# Design review: a helical minibinder against fungal guanylate kinase

## The starting design and how it sits

The starting design is a 79-residue minibinder that lays two helices against a fungal guanylate kinase. All structures and binding outcomes described here come from computational prediction, and none has been measured.

Target sequence: MNHVKTIKKNFLFQMDLFFFFNIYMFNTFSRRIVTTYRRSFISQFANMSSSSSSNSTRPIVISGPSGTGKSTLLKKLFAEYPGRFGFSVSNTTRKPRPGEVDGKDYNFSSVEEFKQLIEEEKFIEWAQFSGNYYGTTVKAVKDVAEQGRTCLLDIDMQGVKSVKKTDLNARYLFISPPSIEELRTRLTGRGTETDESLEKRIAAASAEMEYAETGAHDQIIVNDDLEKAYVEFKKFILEQE

Starting binder sequence: MSDKEVVEQARLKIAQFEAVLKILQADLEEAQQVARHLGDDSEEAKARIRGYEEAVKMQKEAMKKFRKALKEYIEALKQ

Backbone model:
Amino acid sequence: MNHVKTIKKNFLFQMDLFFFFNIYMFNTFSRRIVTTYRRSFISQFANMSSSSSSNSTRPIVISGPSGTGKSTLLKKLFAEYPGRFGFSVSNTTRKPRPGEVDGKDYNFSSVEEFKQLIEEEKFIEWAQFSGNYYGTTVKAVKDVAEQGRTCLLDIDMQGVKSVKKTDLNARYLFISPPSIEELRTRLTGRGTETDESLEKRIAAASAEMEYAETGAHDQIIVNDDLEKAYVEFKKFILEQE
Amino acid sequence: MSDKEVVEQARLKIAQFEAVLKILQADLEEAQQVARHLGDDSEEAKARIRGYEEAVKMQKEAMKKFRKALKEYIEALKQ
């Protein structure tokens, strides 16, 4: 039938336009690798995101004392590579602060609910800090990976030790000040700390730096010069090995 | 290409679009989360979030149009 043939020709043309539109949308907004997009997405989707999905992007644990410029490095990374990375959503038993959203900033729960997840072995790592529990679940990391993003785990020294006991095969990056003395100067110059609060932060930072010196991380980046540190930061994070 | 093959290829493209939409939605959510986590109120951060919102909207609209076209094609094959 000429009518059916015409409909088929028009639909085939729409399929081609649709395909190119989708590539355009992906390249314009997501900036993901086009060749991986073409074959990997179709295969992964057809397999219902297989549990053995390609983990070419290992999770990255980023640690380091507060005041070392981790936030600035992360801001630059997300600005330069939109759609490439993501934070896992951690669980906590502390109460939400104003402006925090359950399921976005943290998964807030009771202590009993948190301990049940510990018993069910749902955590990659967890820790107790100042009377509250904090942890990252396997599901939270997998959710980021299923979106095709490199998962970033912003956790402390105890968290690093806990993740190393898992089979996540994470990569470990430590952001260091040039020295404890330089960190003290930076924190004192900001005028936001009491003397007791400052000494507690310095003691914690000293412990973290001592742990890093044992070779616990795949790389240590000394943030003395922001632009130099960012070059090193980007190089480590974008390397897949 | 047979009519059966055309329909099968169209369904694969729909699956591809669904995967892209899931990624764009996740990118939007993480852009919002990153801006809150880092305290980034800049116009750059706001424009990025708005760009992702538009991308999600455009993808949904394109999928709706394509599904409609596929439904019309399949119905024409029954005649």
């Amino acid at each position: 039938m000429n009518h059916v043939k015409t409909i088929k020709k028009n639909f085939l043309f729409q399929m081609d336009l649709f395909f190119f539109f989708n590539i355009y949308m992906f390249n314009t907004f997501s900036r993901r690798i086009v060749t991986t997009y073409r074959r990997s997405f179709i295969s992964q989707f057809a397999n219902m995101s297989s549990s053995s999905s390609s983990n070419s992007t290992r999770p990255i644990v980023i640690s380091g004392p507060s005041g070392t410029g981790k936030s600035t490095l992360l801001k630059k990374l997300f600005a330069e590579y939109p759609g490439r990375f993501g934070f896992s959503v951690s669980n906590t038993t502390r109460k939400p602060r104003p402006g925090e959203v359950d399921g976005k900033d943290y998964n807030f729960s009771s202590v009993e609910e948190f301990k049940q997840l510990i018993e069910e072995e749902k955590f990659i790592e967890w820790a107790q800090f100042s009377g509250n529990y904090y942890g990252t679940t396997v599901k939270a990391v997998k959710d980021v990976a299923e979106q095709g993003r490199t998962c970033l785990l912003d956790i402390d020294m105890q968290g690093v030790k806990s993740v190393k006991k898992t089979d996540l095969n994470a990569r470990y990056l430590f952001i260091s000040p040039p020295s404890i003395e330089e960190l003290r100067t930076r924190l004192t110059g900001r005028g936001t700390e009491t003397d007791e609060s400052l000494e507690k932060r310095i003691a914690a930072a000293s412990a973290e730096m001592e742990y890093a010196e044992t070779g616990a991380h795949d790389q240590i980046i000394v943030n003395d010069d922001l632009e130099k540190a960012y070059v090193e930061f980007k190089k480590f994070i974008l390397e897949q090995e | 290409m047979s009519d059966k093959e055309v329909v099968e290829q169209a369904r694969l493209k729909i699956a591809q679009f669904e995967a892209v939409l899931k990624i764009l939605q996740a990118d939007l959510e993480e852009a919002q989360q990153v801006a809150r986590h880092l305290g980034d109120d800049s116009e750059e951060a706001k424009a990025r979030i708005r760009g992702y919102e538009e991308a999600v909207k455009m993808q949904k609209e394109a999928m709706k149009k394509f599904r409609k076209a596929l439904k019309e094609y399949i119905e024409a094959l029954k005649q």

One side of the interface follows a target helix rich in phenylalanine and methionine, from target I7 to F29. The binder meets it with V6, A10, K13 and F17 of helix 1 and with a face of helix 2 that includes M58, F66 and Y73. Further along helix 1, binder D27, E29, E30 and R36 form salt bridges with target R32, K104, R149 and D105 respectively. Near the turn between the helices, binder H37 rests on target F87, and binder L38 lies against target L74 and K75.

Each mutant is made from, and compared with, the working design, meaning the best design up to that point.

## The middle of the interface, around target F18, N22 and F41

F17S, in binder helix 1, is predicted to be strongly advantageous. The phenylalanine lies against target F18, F21 and N22. Serine still touches target F18 and forms a hydrogen bond with target N22, while binder M63 also comes into contact with target F18. A small polar side chain probably suits the asparagine and lets the helices settle closer than the ring allows. S17 enters the working design.

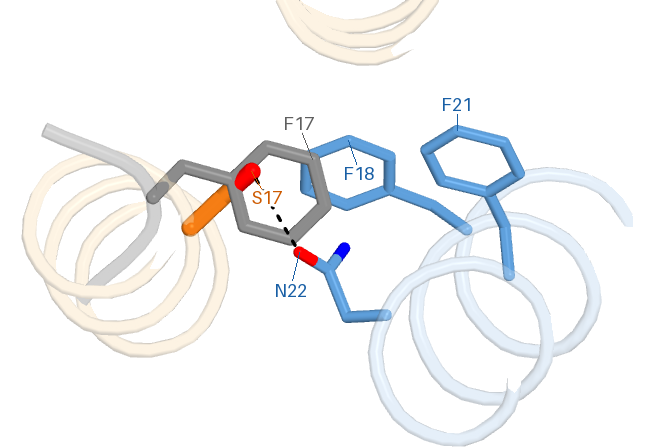
Binder F17S beside target F18, F21 and N22, with the old side chain in gray, the new one in orange and target residues in blue. Here and below, any dashes link polar atoms that lie close in one sampled model; the description keeps to bonds found in a majority of the models.

Y52L and M63I, both in helix 2, are together predicted to be helpful. Position 52 only grazes target F29 with either side chain, and isoleucine at 63 meets target F18 as methionine does. Elsewhere, binder Q16 picks up target F41. These small differences do not explain the gain or assign it to either mutation. Both are carried forward.

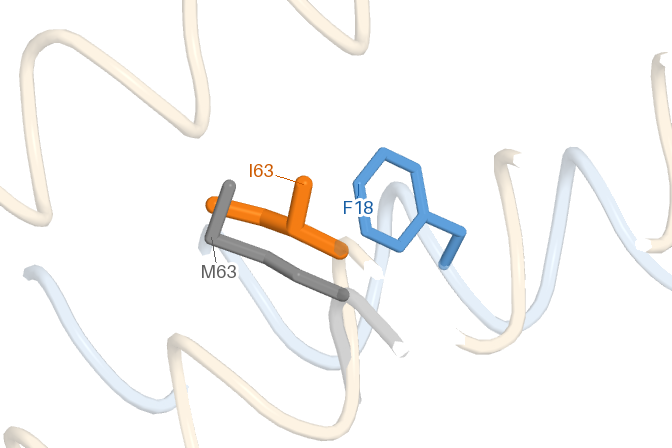
Binder M63I next to target F18.

The helix 1 pair Q16T and V20I is predicted to be tolerated, with no real change. Threonine loses the glutamine's contact with target F41, whereas isoleucine keeps the valine's contact with target F26 and extends to target N22. Binder L52 also settles onto target F29. The loss and gains may offset each other, and the working design stays as it is.

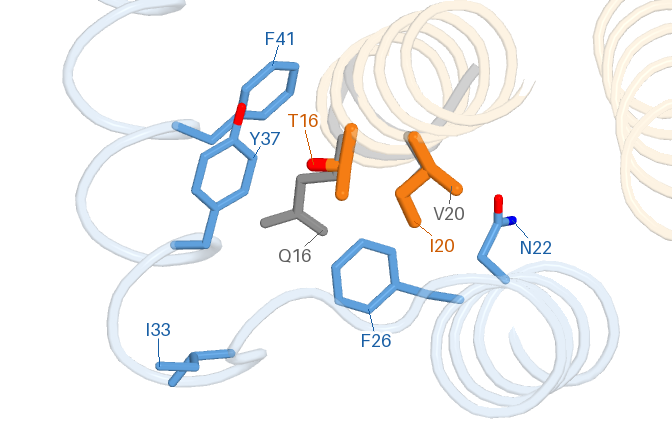
Binder V20I and Q16T among target N22, F26, I33, Y37 and F41.

K13Y is predicted to be harmless but brings no benefit. The tyrosine in helix 1 lies against target M15, F18 and F19, just as the lysine does, and binder A10 and L52 add contacts with target M15 and F29 respectively. A ring seems to offer this patch little beyond what lysine's hydrocarbon stem supplies, and it is not adopted.

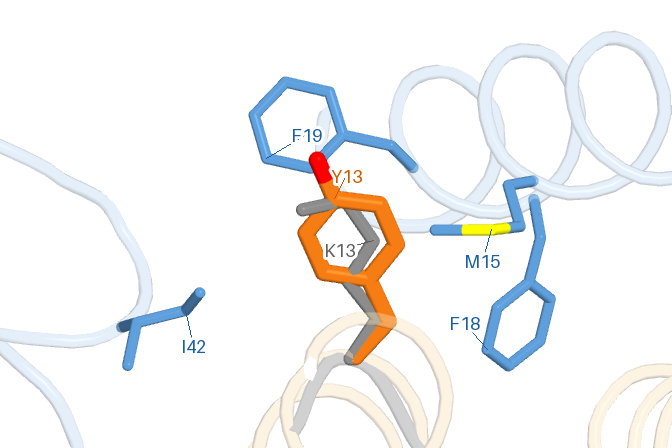
Binder K13Y with target M15, F18, F19 and I42.

Combining A15M in helix 1 with M58R in helix 2 is predicted to be neutral. Position 15 has no lasting contact with the target before or after. Arginine at 58 keeps the methionine's contact with target F21 and also reaches target M25, presumably through the nonpolar part of its long side chain. Neither mutation is kept.

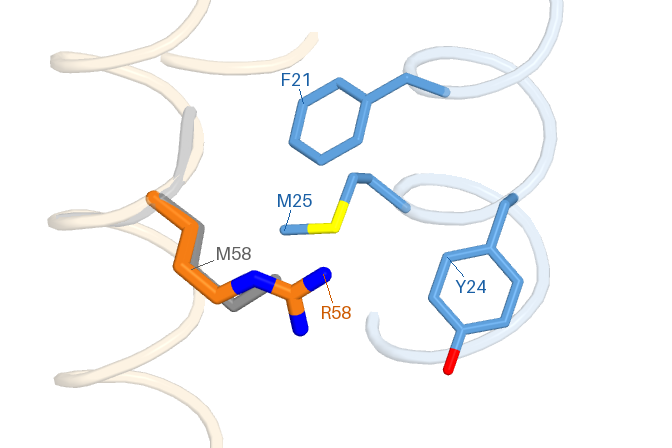
Binder M58R alongside target F21, Y24 and M25.

On its own, Q16T is predicted to be tolerated. Glutamine rests on target F41, while the shorter threonine only brushes target F41, I42 and F45. The unchanged outcome suggests that this contact contributes little. The working design retains Q16.

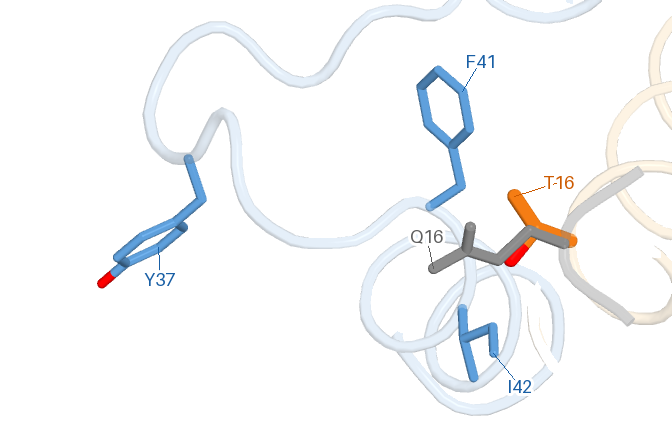
Binder Q16T near target Y37, F41 and I42.

The mutant carrying S17H and Q33E, both in helix 1, is predicted to be severely damaging. Histidine gives up serine's hydrogen bond to target N22, bonds instead to the backbone of target M15, and lies against target F18 and F19. Glutamate at 33 preserves the hydrogen bond to the backbone of target F87 and adds a salt bridge with target R149. Meanwhile binder Q9, K13 and L24 lose touch with target M15, F19 and F29 respectively. Renewed bulk at 17 is a plausible cause, although the two mutations are not separated. Both are dropped.

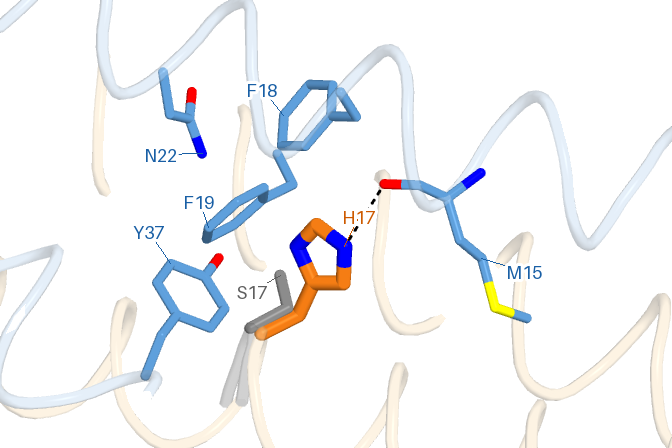
Binder S17H among target M15, F18, F19, N22 and Y37.

Q16I is predicted to be harmless, leaving the design about level. The side chain exchanges target F41 for target F45, and binder L52 gains contact with target F29. As with threonine, it appears to matter little how position 16 meets this aromatic cluster, so glutamine stays.

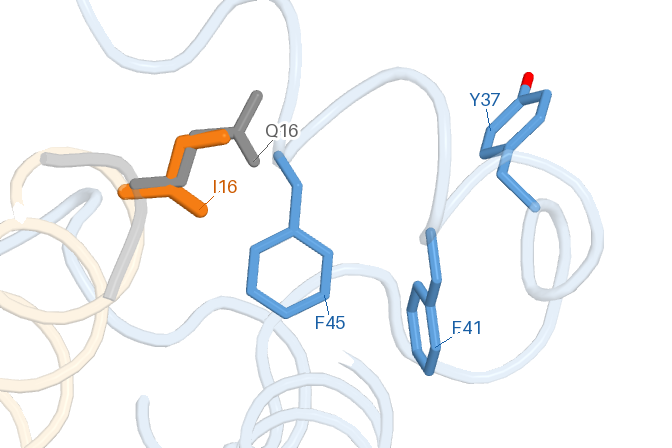
Binder Q16I facing target Y37, F41 and F45.

## The turn and the salt bridges

H37F at the end of helix 1, with D40W in the following loop, is predicted to be harmful. Phenylalanine still sits on target F87 but cannot make histidine's hydrogen bond to target D154. Tryptophan still touches target K75 but lacks the charge for aspartate's salt bridge. The likely cost is the loss of these polar interactions, though the share of each is unknown. The mutant is set aside.

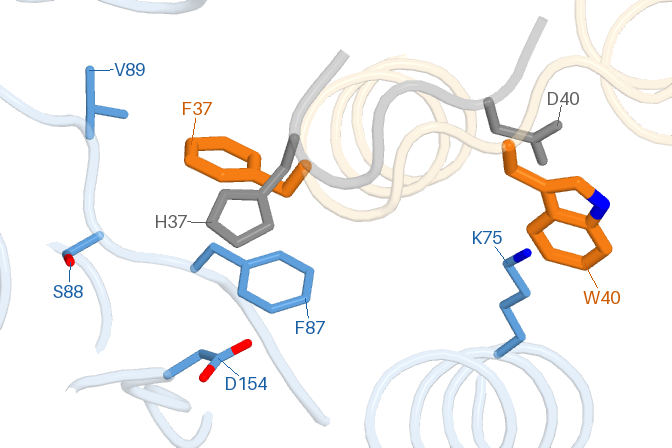
Binder H37F and D40W with target K75, F87, S88, V89 and D154.

D27W, in helix 1, is predicted to be damaging. Aspartate pairs with target R32, whereas tryptophan spreads across target F29, I33, Y37 and P82 and forms a hydrogen bond with that tyrosine. Binder I23 gains target Y37, and binder K13 loses target F19. The broader contact apparently fails to make up for removing the arginine's charge partner. D27 remains.

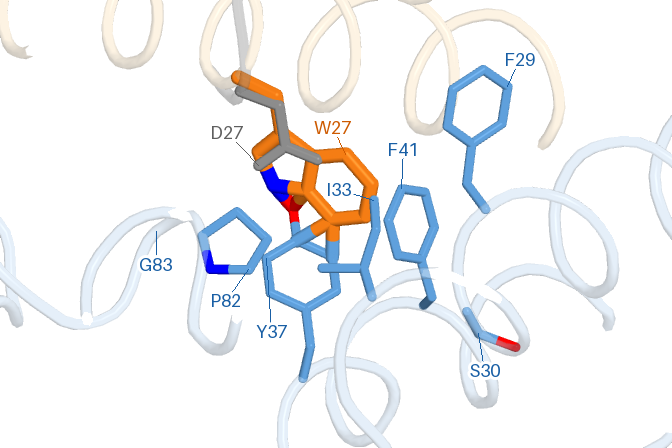
Binder D27W surrounded by target F29, I33, Y37, F41 and P82.

Together, D3Y and E29P are predicted to be harmful. Binder D3 and E29 form salt bridges with target K8 and K104 respectively, and neither replacement holds a steady contact. Proline may also distort helix 1, since it cannot donate a backbone hydrogen bond. New contacts from binder L77 to target V4 and I7 do not rescue the mutant, which is not kept.

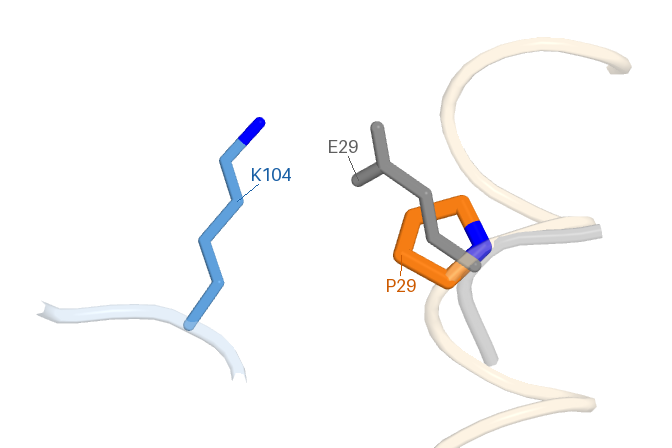
Binder E29P opposite target K104.

## Hydrophobic contacts along both helices

S17Q in helix 1 with F66Y in helix 2 is predicted to be very harmful. Glutamine retains serine's hydrogen bond to target N22 and adds one to target Y37. Tyrosine stays on target M15 and F18 but trades target F11 for Q14. Although binder L24 and A55 gain contacts, binder V6, Q9 and K13 come away from target L12, M15 and F18 respectively. Extra length at 17, a hydroxyl in the nonpolar site at 66, or both could be responsible. Neither mutation goes forward.

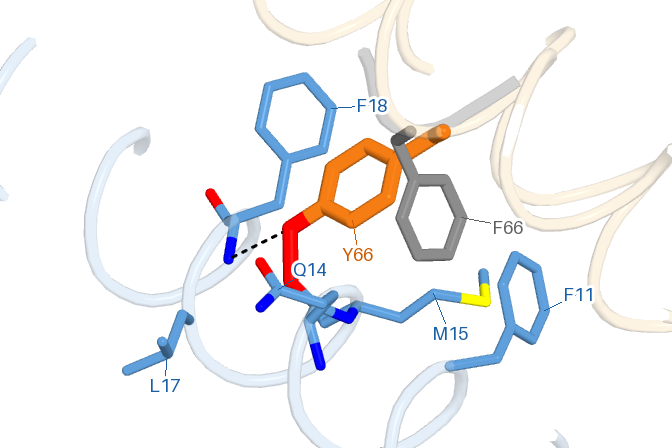
Binder F66Y against target F11, Q14, M15, L17 and F18.

L38T near the turn and M58I in helix 2 are predicted to be tolerated as a pair. Threonine keeps leucine's contacts with target S71 and K75 but no longer reaches target L74. Isoleucine holds target F21 and adds target M25, while binder I63 loses target F18. These modest packing changes seem to balance, and the working design is unchanged.

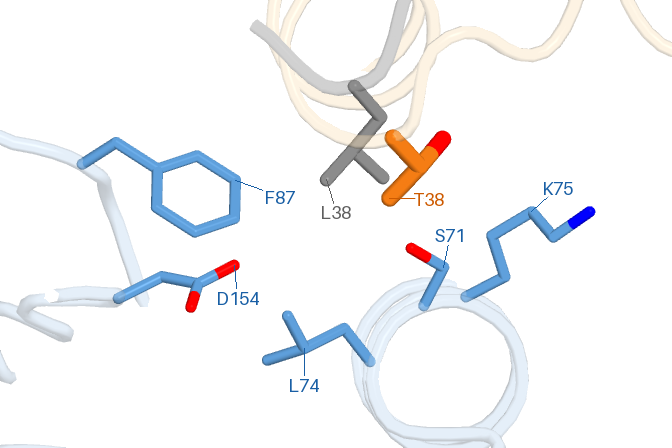
Binder L38T beside target S71, L74, K75, F87 and D154.

In helix 2, Q59M is predicted to be neutral. Glutamine's hydrogen bond to target N22 gives way to nonpolar contact with target F21 and M25. Binder R36 also bonds to the backbone of target K104, and binder L52 meets target F29. Position 59 appears able to use either the polar or the greasy part of this surface. Q59 is retained.

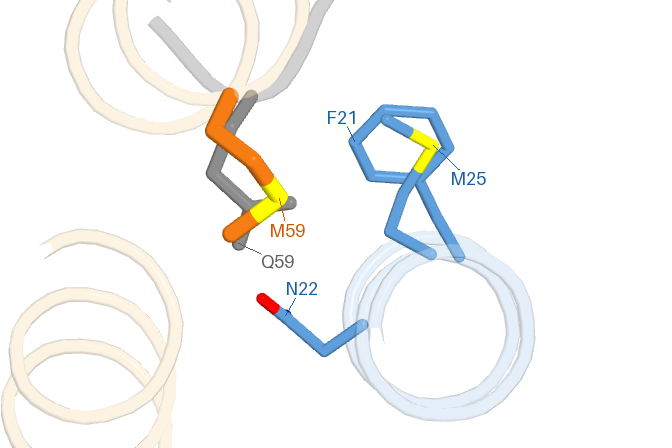
Binder Q59M with target F21, N22 and M25.

The helix 1 mutations L24K and D27N are jointly predicted to be severely damaging. Lysine touches target F29 as leucine does, but brings a positive charge to a hydrophobic contact. Asparagine loses the salt bridge with target R32 and only skims target F29 and P82. Binder Q16 and A55 also part from target F41 and F29 respectively. The result agrees with D27W in suggesting a need for negative charge at 27, though the lysine may carry its own penalty. Both are discarded.

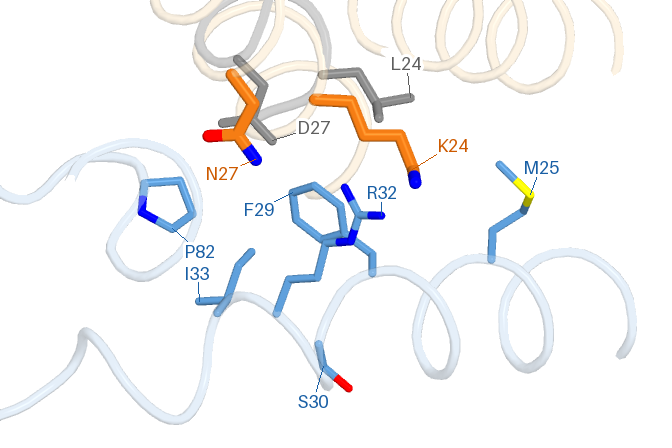
Binder L24K and D27N near target M25, F29, R32, I33 and P82.

## The patch at target F11, M15 and F18

K13N in helix 1 with A69D in helix 2 is predicted to be advantageous. Lysine spans target M15, F18 and F19, whereas asparagine touches only target F18. Aspartate at 69 lies against target F11 as alanine does, and binder L52 gains target F29. The contacts offer no clear explanation, and neither mutation can be credited alone. Both join the working design.

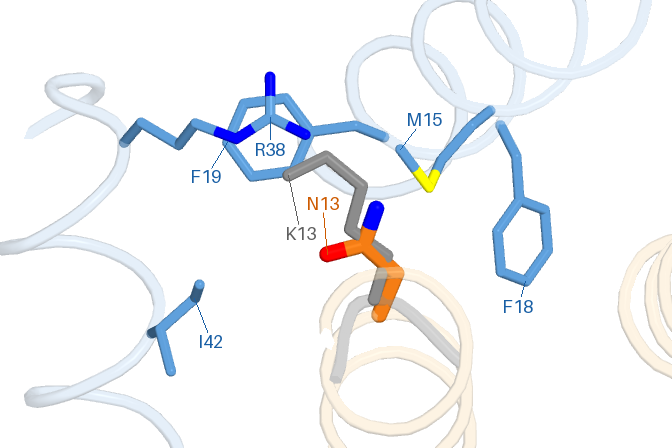
Binder K13N among target M15, F18, F19, R38 and I42.

S2Y at the binder's N terminus, combined with A10I in helix 1, is predicted to be highly damaging. Serine's faint contact with target K8 disappears. Isoleucine reaches target M15 as well as alanine's partner, target F11, and the whole binder shifts. Despite some new contacts, binder V6, Q9 and N13 lose target F11, M15 and F18 respectively. A branched side chain at 10 may wedge the helices apart, although its effect is not isolated. The pair is rejected.

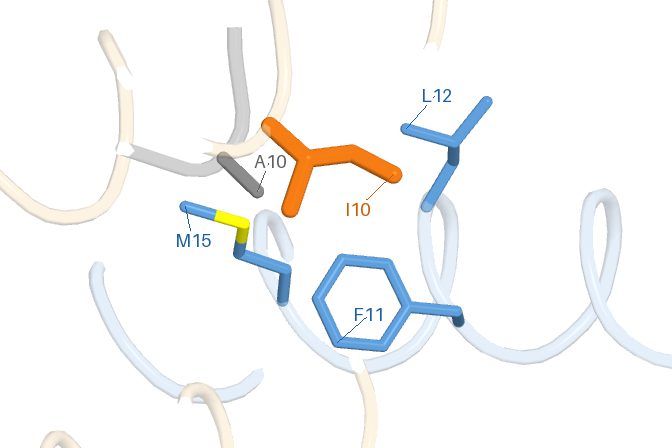
Binder A10I next to target F11, L12 and M15.

F66L is predicted to be very harmful. Phenylalanine in helix 2 bridges target F11, M15 and F18. Leucine keeps the aromatic partners but loses the methionine, and a new contact between binder A62 and target F18 does not compensate. Since leucine is also hydrophobic, the size and flat shape of the ring probably matter here. F66 stays.

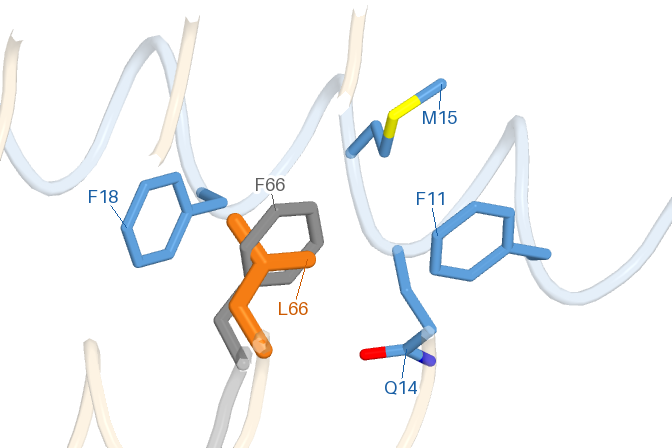
Binder F66L with target F11, Q14, M15 and F18.

## The whole interface

The best design overall carries F17S, Y52L, M63I, K13N and A69D. This combination is predicted to be strongly advantageous relative to the start, and its interface is modelled with confidence.

Final binder sequence: MSDKEVVEQARLNIAQSEAVLKILQADLEEAQQVARHLGDDSEEAKARIRGLEEAVKMQKEAIKKFRKDLKEYIEALKQ

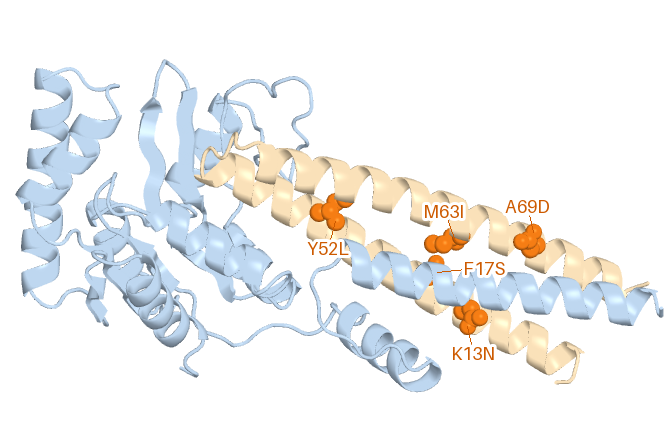
The final complex, with the target in pale blue, the binder in pale orange and the side chains that differ from the start as orange spheres.

The predictions favor a close, uncrowded fit along the target's phenylalanine-rich helix. The clearest preferences, each supported by a single mutation, are serine at binder position 17, facing target F18 and N22, and phenylalanine at 66, across target F11, M15 and F18. Paired mutants suggest, less firmly, keeping alanine at 10 and a hydrophobic residue at 24. Binder L52 with I63, and N13 with D69, are favored as pairs.

On the polar side, the predictions favor an acid at binder position 27 opposite target R32. Paired mutants also support acids at 3, 29 and 40 opposite target K8, K104 and K75, and a histidine at 37 that can bond to target D154. Binder positions 15, 16, 20, 38, 58 and 59 accept the substitutions tried, without gain. The changes to avoid are added bulk at 17 and probably 10, a smaller side chain at 66, proline within helix 1, and aromatic rings in place of salt bridges.